# Reading a minibinder interface on a type 12 methyltransferase

The target is a type 12 methyltransferase from Micromonosporaceae, possibly one domain of a larger protein. Its site is a stretch of helices and loops mixing hydrophobic and charged side chains. Every structure and binding outcome here comes from computation, not from experiment.

Target sequence: MTDDALRATARDLATRSLEAGDDTGWFEELYAAARDGRAVVPWADLAPFPGLVERARPGSGRAVVVGCGLGDDAEFLASLGWSVTAFDVSPTAVAAARERFPDSKVDYLAADLLDLPSVWSFDLVVEVFTVQVLTGGARERAIAAVAGLVASGGTLQVLARHREDDGDPGRMPWPLTRAEMASFAAHGLTAVTVEDYLDGEEPPVRRWYGEFTRPS

Starting minibinder, 66 residues: MRRRRYRVLREVDLGGGVTVTVYELRPRAVAVVVLDEDGFILYQAYRKNRPRDFPRIIDEARRRAR

Computed backbone of the complex, before any changes:
């Protein structure tokens, strides 16, 4: 079985798990299949999101990864010098990240984005594909919560799936509109950019990149 | 979701089909990956892209993969 066939299997499992609201079910199924000799997980399917890799900058301040999943984005930011806190609502995801990276300095926590400590404040906030799993009022509250994590002089980087303002809202995970991407700025942030781009997938997937700062 | 291919900067055969590979991540980091003979991940880490450090990073990966 080729690496491409194994990647197709991994993506299919991940998609089904997200659609069922299970952040780590696809990971457990992949590892179960690998243990049984039915599949090999290519390392690149666990690698940090390419959009983040292209846009992250080195730093030495405090960073937070919102919805850290299995930890690869957080570990990548730590490799760039950041003091990283990484949280996910799924205790299973957090446990898996800790097991995958046992010597890491990243602070992995189980936490709910909609019920965070009010004292949390970070020089860099990274949100990759987490807000898009929510809709309606919950999404609006999540956007406010993410923006609220940004310290004075801090930066927010957001990566999400794209849809047109008048387009079909689709199914979970629900792509964000330009208006929703821009709405991070409604919470005391200044938009540096909100741009869409086509990624390198086949077929290509249209994504948003948003970058925002909180004035000092 | 199809991942990008990453350029290989260094690869070391550890014997028994086990390899350590250093992949370039953009712009300033590498992935260090140890695979066994069947392609299972024994170790994966992300480090600064500093070629002078690669011998140390590879040696660390060799030790940690066990």
């Amino acid at each position: 079985m080729t690496d491409d066939a194994l990647r197709a299997t991994a993506r299919d499992l991940a998609t089904r798990s997200l659609e069922a609201g299970d952040d780590t079910g696809w990971f457990e199924e992949l590892y179960a299949a690998a243990r049984d000799g039915r599949a090999v997980v290519p390392w690149a399917d666990l690698a940090p999101f390419p959009g983040l890799v292209e846009r992250a900058r080195p730093g030495s301040g405090r960073a937070v990864v919102v919805g850290c999943g299995l930890g690869d984005d957080a570990e990548f930011l730590a490799s760039l010098g950041w003091s990283v806190t990484a949280f996910d609502v799924s205790p299973t995801a957090v446990a898996a990240a800790r097991e995958r990276f046992p010597d890491s300095k990243v602070d992995y926590l189980a936490a709910d984005l909609l019920d965070l400590p009010s004292v949390w404040s970070f020089d860099l906030v990274v949100e990759v594909f987490t807000v898009q799993v929510l809709t309606g009022g919950a999404r609006e509250r999540a956007i406010a919560a993410v923006a609220g994590l940004v310290a004075s002089g801090g930066t927010l980087q957001v990566l999400a799936r794209h849809r047109e303002d008048d387009g079909d809202p689709g199914r979970m995970p629900w792509p964000l509109t330009r208006a929703e991407m821009a709405s991070f700025a409604a919470h005391g942030l200044t938009a540096v950019t909100v741009e869409d781009y086509l990624d390198g997938e086949e077929p290509p997937v249209r994504r948003w990149y948003g970058e925002f700062t909180r004035p000092s | 979701m199809r991942r990008r291919r990453y350029r290989v900067l260094r690869e070391v055969d550890l014997g028994g089909g086990v390899t350590v590979t250093v992949y370039e991540l953009r712009p300033r980091a590498v992935a260090v990956v140890v695979l066994d003979e069947d392609g299972f991940i024994l170790y994966q880490a992300y480090r600064k892209n500093r070629p002078r450090d690669f011998p140390r990073i590879i040696d660390e990966a060799r030790r940690r993969a066990r």

The starting design is the first lead. Each mutant is made from the current lead and compared with it, and all substitutions are in the binder.

## The fourth strand

What does serine in place of Gln44 do?

Result: The mutant is a poorer predicted binder and is set aside. Gln44 rests against the target's Trp43, and serine may be too short to reach it. The mutant has no reliable pose, so its contacts are unknown.

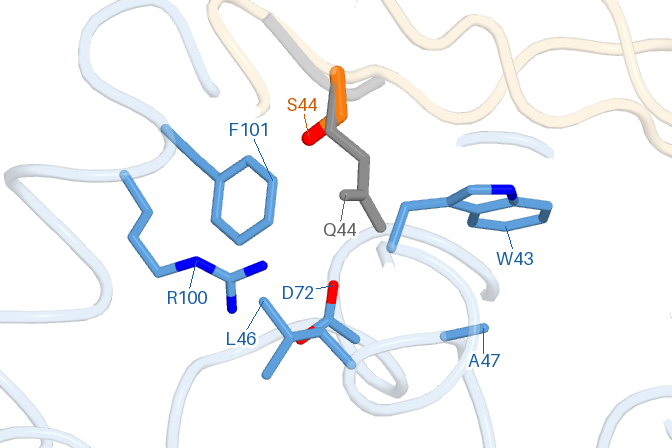
Serine in place of Gln44, overlaid on the earlier pose near target Trp43, Leu46 and Arg100, with the old side chain gray, the new one orange and target residues blue. Dashes in these pictures mark polar contacts in a single prediction; the text follows the consensus of the predictions, so the two can differ.

How does the binder fare with methionine in place of Tyr46 and glutamate in place of Arg47?

Result: Predicted affinity falls, and the lead stands. Tyr46 nestles among target Pro48, Asp72, Glu75, Phe76 and Phe101 and hydrogen-bonds to Asp72, while Arg47 only grazes target Ser79. Methionine lacks both ring and hydroxyl, and glutamate adds negative charge near an acidic patch. Either could matter, and the mutant cannot be placed with confidence.

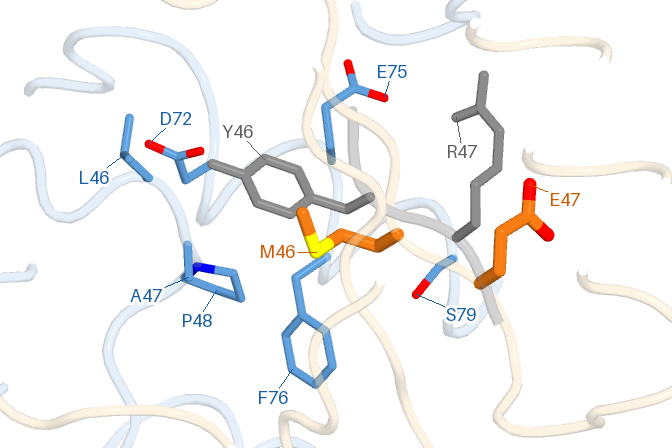
Methionine in place of Tyr46 and glutamate in place of Arg47, with target Pro48, Asp72, Glu75, Phe76 and Ser79.

## The second strand, its loop and the periphery

What follows from threonine in place of Arg26, in the second strand?

Result: Predicted binding is essentially unchanged, so Arg26 stays. Arginine lies against target Val53, whereas threonine meets target Phe76, and binder Tyr23 gains a hydrogen bond to target Trp43. The exchange appears to be an even one.

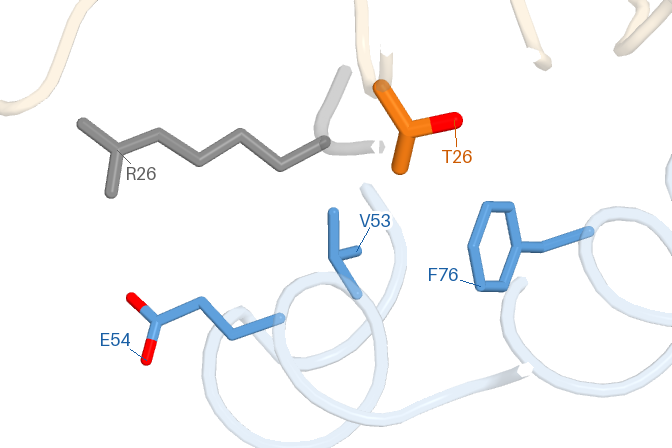
Threonine in place of Arg26, with target Val53, Glu54 and Phe76.

What about asparagine in place of Arg28, in the following loop, together with proline in place of Lys48, in the fourth strand?

Result: The pair is computed to be favorable and becomes the current lead. Arg28 leans on target Pro58, while asparagine only brushes Pro58 and Leu80. Position 48 stays marginal, near target Ser79. Elsewhere, binder Arg26 reaches target Phe76, and binder Gln44 hydrogen-bonds to the backbone of target Trp43. The benefit may be indirect, and this mutant cannot assign it to either substitution.

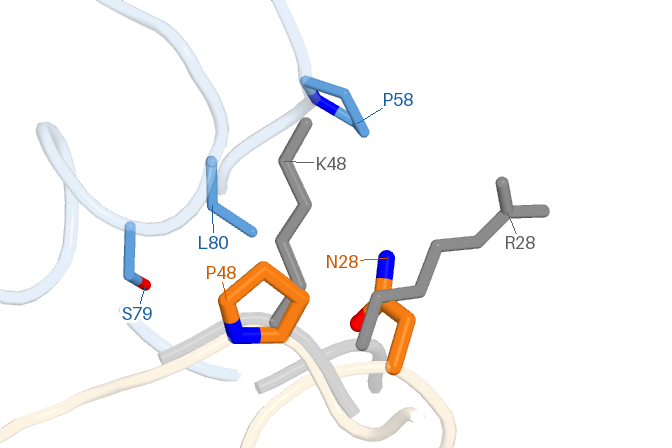
Asparagine in place of Arg28 and proline in place of Lys48, with target Pro58, Ser79 and Leu80.

How do leucine in place of Phe40 and isoleucine in place of Arg64 affect the interface?

Result: Together they are predicted to impair binding, and neither is kept. Loop residue Phe40 covers target Ala34 and Val40, but the smaller leucine hardly reaches Ala34. In the binder's helix, isoleucine cannot reproduce the salt bridge from Arg64 to target Asp103. Binder Gln44 also loses its hydrogen bond to the target backbone. Any of these losses may contribute.

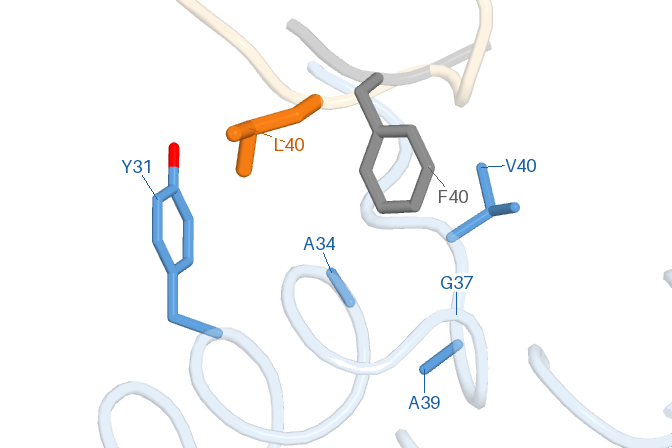
Leucine in place of Phe40, with target Tyr31, Ala34 and Val40.

What is the effect of glutamate in place of Leu35, in the third strand?

Result: This mutant underperforms in silico and is dropped. Neither side chain touches the target consistently, yet the pose shifts. Binder Arg2 meets target Asp45, and binder Gln44 hydrogen-bonds to target Arg100 and the Leu46 backbone. Meanwhile, binder Arg4 leaves target Pro50, and binder Tyr6 and Tyr23 leave target Trp43. The contacts do not reveal why the pose moves.

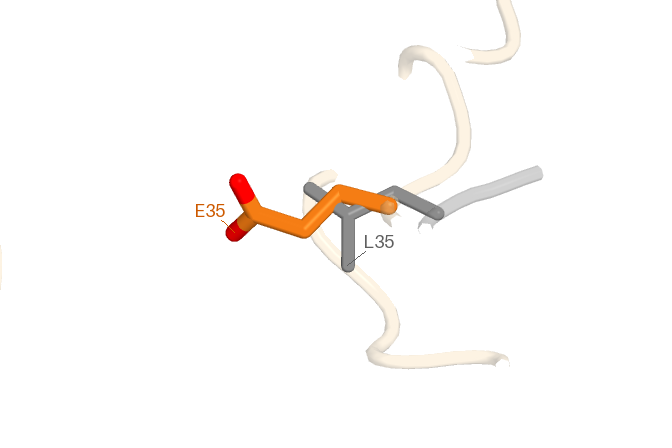
Glutamate in place of Leu35, with no target residue near enough to be drawn.

What does threonine in place of Arg26 do now that the lead carries Asn28 and Pro48?

Result: Predicted affinity rises sharply, and Thr26 joins the lead. Here arginine contacts target Val53 and Phe76 and hydrogen-bonds to the backbone of target Val53 and Ala56. Threonine keeps only Phe76, and binder Gln44 lets go of target Trp43. In return, binder Asn28 settles on target Pro58, binder Ala29 meets target Leu80, and binder Tyr23 hydrogen-bonds to Trp43.

A compact side chain may let the neighboring loop sit closer. Since the same substitution was neutral earlier, its value seems to depend on Asn28, Pro48 or both.

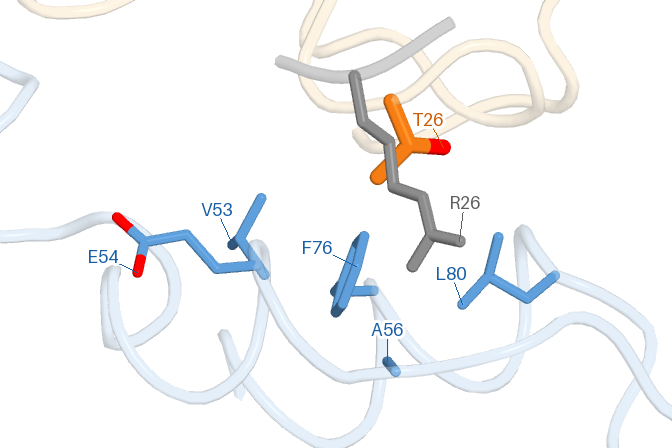
Threonine in place of Arg26, with target Val53, Ala56, Phe76 and Leu80.

How does tyrosine in place of Asn28 compare?

Result: The computed effect is negligible, and Asn28 remains. Both side chains rest on target Pro58. Binder Gln44 gains contact with target Trp43 and a hydrogen bond to target Asp72, while binder Tyr23 loses its bond to Trp43. Position 28 apparently has room for a large neutral residue.

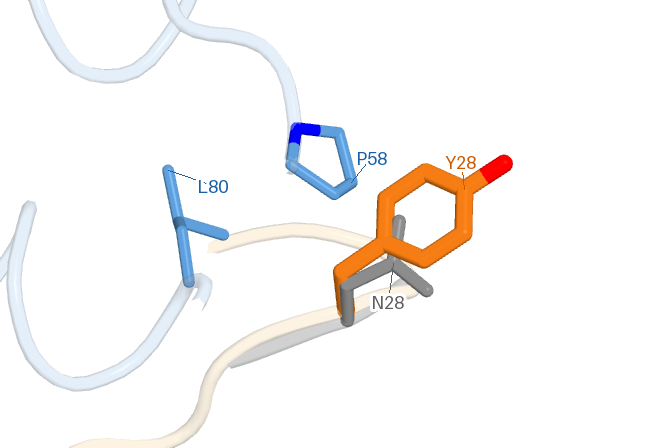
Tyrosine in place of Asn28, with target Pro58 and Leu80.

## The tyrosines at positions 6 and 46

What happens with histidine in place of Tyr6, in the N-terminal loop?

Result: The substitution is computed to be unfavorable and is not kept. Tyrosine lies against target Trp43, but the smaller, more polar histidine finds no lasting partner. Binder Ala29 and Ala31 also part from target Leu80 and Trp43, respectively, suggesting that the larger ring helps seat the nearby strand.

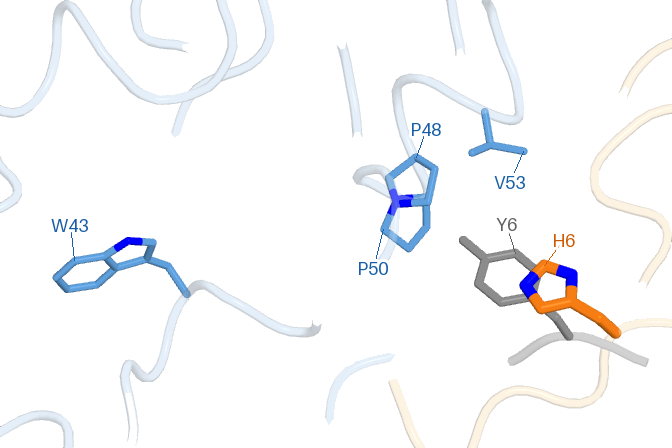
Histidine in place of Tyr6, with target Trp43, Pro48, Pro50 and Val53.

And with phenylalanine in place of Tyr46?

Result: Predicted affinity falls steeply, so Tyr46 stays. Phenylalanine keeps the ring that sits among target Pro48, Glu75, Phe76 and Phe101, but lacks the hydroxyl that bonds to target Asp72. No dependable pose emerges. That hydrogen bond therefore seems central, consistent with the earlier mutant carrying methionine here.

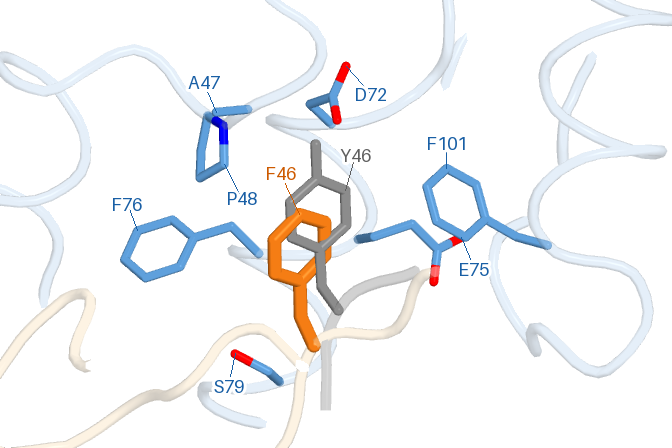
Phenylalanine in place of Tyr46, with target Pro48, Asp72, Glu75, Phe76 and Phe101.

## The N-terminus and positions 28 and 35

What does isoleucine in place of Arg3 bring?

Result: The mutant is a better predicted binder and becomes the current lead. Arginine has no stable target contact, whereas isoleucine sits on target Ala47, a small nonpolar surface suited to a hydrophobic partner. The pose shifts, and binder Tyr6 and Tyr23 leave target Trp43. Contacts with that tryptophan thus appear dispensable in the new pose.

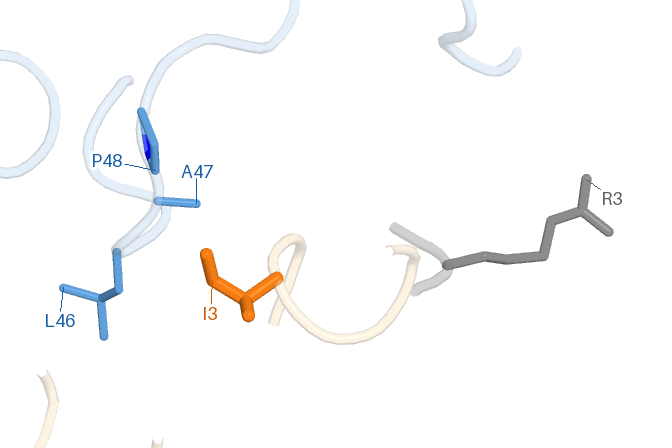
Isoleucine in place of Arg3, with the old binder overlaid on the new pose beside target Leu46, Ala47 and Pro48.

How do phenylalanine in place of Met1 and arginine in place of Asn28 fare together?

Result: The combination underperforms in silico, leaving the lead as it is. Met1 makes no regular contact, and phenylalanine just skims target Leu46, which binder Ile41 now also meets. Arginine rests on target Pro58, as asparagine does. These contacts offer no clear cause for the decline.

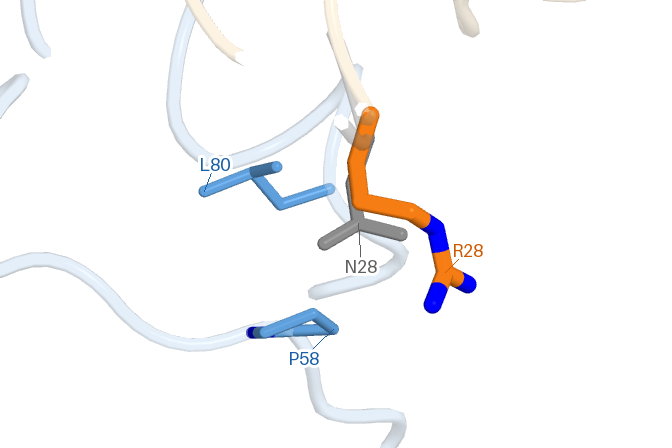
Arginine in place of Asn28, with target Pro58 and Leu80.

What does arginine in place of Asn28 do alone?

Result: It is predicted to impair binding and is discarded, and it could account for the preceding result. Contact with target Pro58 persists, so lost packing is no explanation. Because bulky tyrosine was tolerated, arginine's charge or flexibility may be what suits this nonpolar spot poorly.

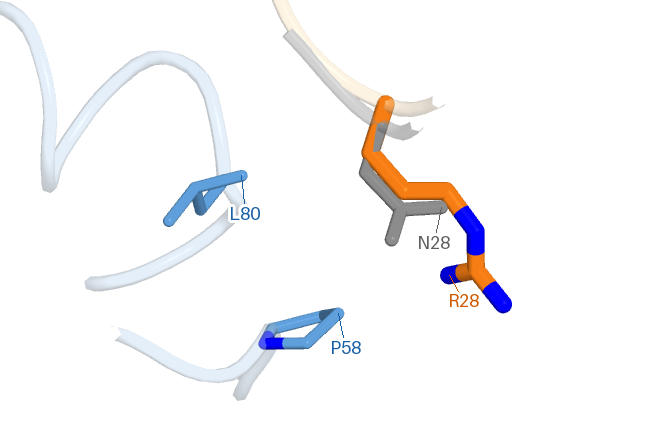
Arginine in place of Asn28 as a single substitution, with target Pro58 and Leu80.

What if arginine in place of Ile3 accompanies arginine in place of Asn28?

Result: This is a far poorer predicted binder, and the lead keeps Ile3 and Asn28. Position 3 loses target Ala47, and Arg28 only skirts target Pro58, Ser79 and Leu80. The pose shifts, returning binder Tyr6, Tyr23 and Ala31 to target Trp43. The drop exceeds that for Arg28 alone, supporting a real contribution from Ile3.

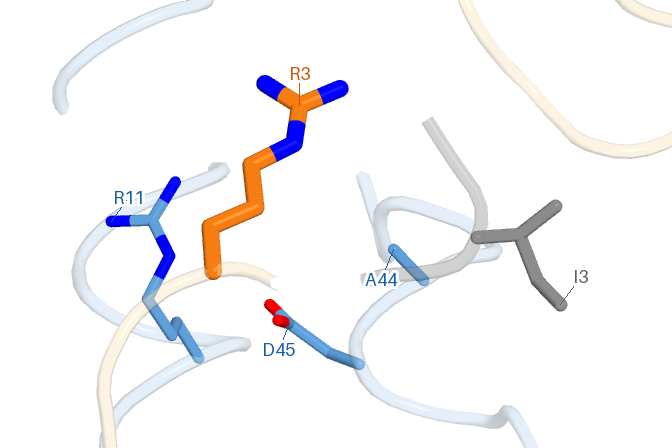
Arginine in place of Ile3, with the old binder overlaid on the new pose near target Arg11, Ala44 and Asp45.

What does phenylalanine in place of Met1 do by itself?

Result: Predicted affinity holds level, and the substitution is not adopted. Neither residue makes a persistent contact with the target, perhaps because the chain end is mobile.

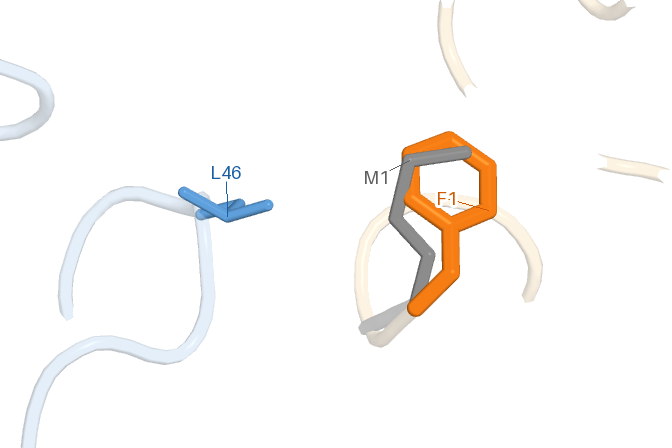
Phenylalanine in place of Met1, with target Leu46.

How does phenylalanine in place of Met1 behave alongside glutamate in place of Leu35?

Result: The mutant outperforms the current lead in silico, and both substitutions are kept. Phe1 now lies against target Leu46, a natural hydrophobic pairing, while position 35 still has no lasting target contact. Phe1 alone was neutral, and Glu35 was unfavorable in an earlier lead. Glutamate may indirectly help position the N-terminus, but it is untested alone in this background.

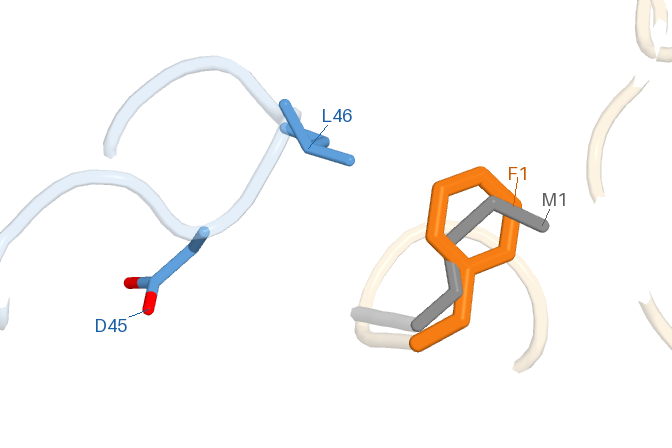
Phenylalanine in place of Met1, with target Asp45 and Leu46.

## The assembled interface

This last mutant is the best design overall, a far better predicted binder than the start, with a confidently modelled interface. It carries Phe1, Ile3, Thr26, Asn28, Glu35 and Pro48.

Final sequence: FRIRRYRVLREVDLGGGVTVTVYELTPNAVAVVVEDEDGFILYQAYRPNRPRDFPRIIDEARRRAR

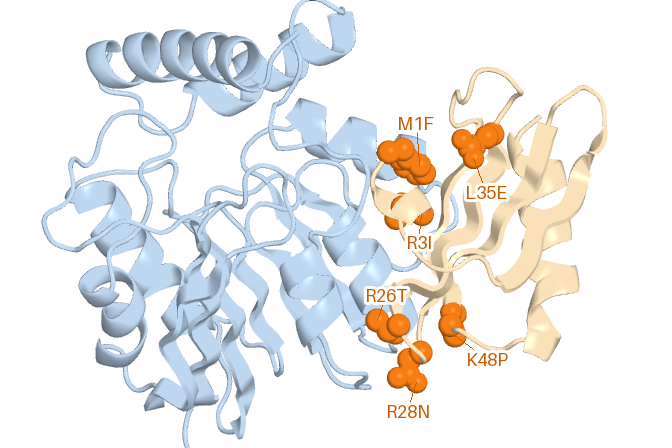
The whole final complex, with the target pale blue, the binder pale orange and side chains that differ from the start as orange spheres.

## What this target wants from a binder

The predictions favor tyrosine at binder position 46, its ring beside target Pro48, Phe76 and Phe101 and its hydroxyl bonded to Asp72. They also favor glutamine at 44, which in the final model hydrogen-bonds to target Arg100 and the Leu46 backbone.

Nonpolar contacts surround this center. Binder Phe1 and Ile3 cover target Leu46 and Ala47, with Phe1 helping only in company with Glu35. Binder Tyr6 meets target Val53, and binder Leu25, the compact Thr26 and Ala29 gather on target Phe76. Position 28, over target Pro58, does best with a neutral side chain.

Positive charge suits the acidic rim. Binder Arg2 forms salt bridges with target Asp45 and Glu201, and binder Arg64 with Asp103, though neither is tested alone. Binder Glu60 remains near Asp103, a possible repulsion.

The predictions argue against removing the Tyr46 hydroxyl, against serine at 44 or histidine at 6, against arginine at 3 or 28, and against pairing leucine at 40 with isoleucine at 64. Thr26 and Glu35 show that a substitution's computed value can change with the rest of the binder.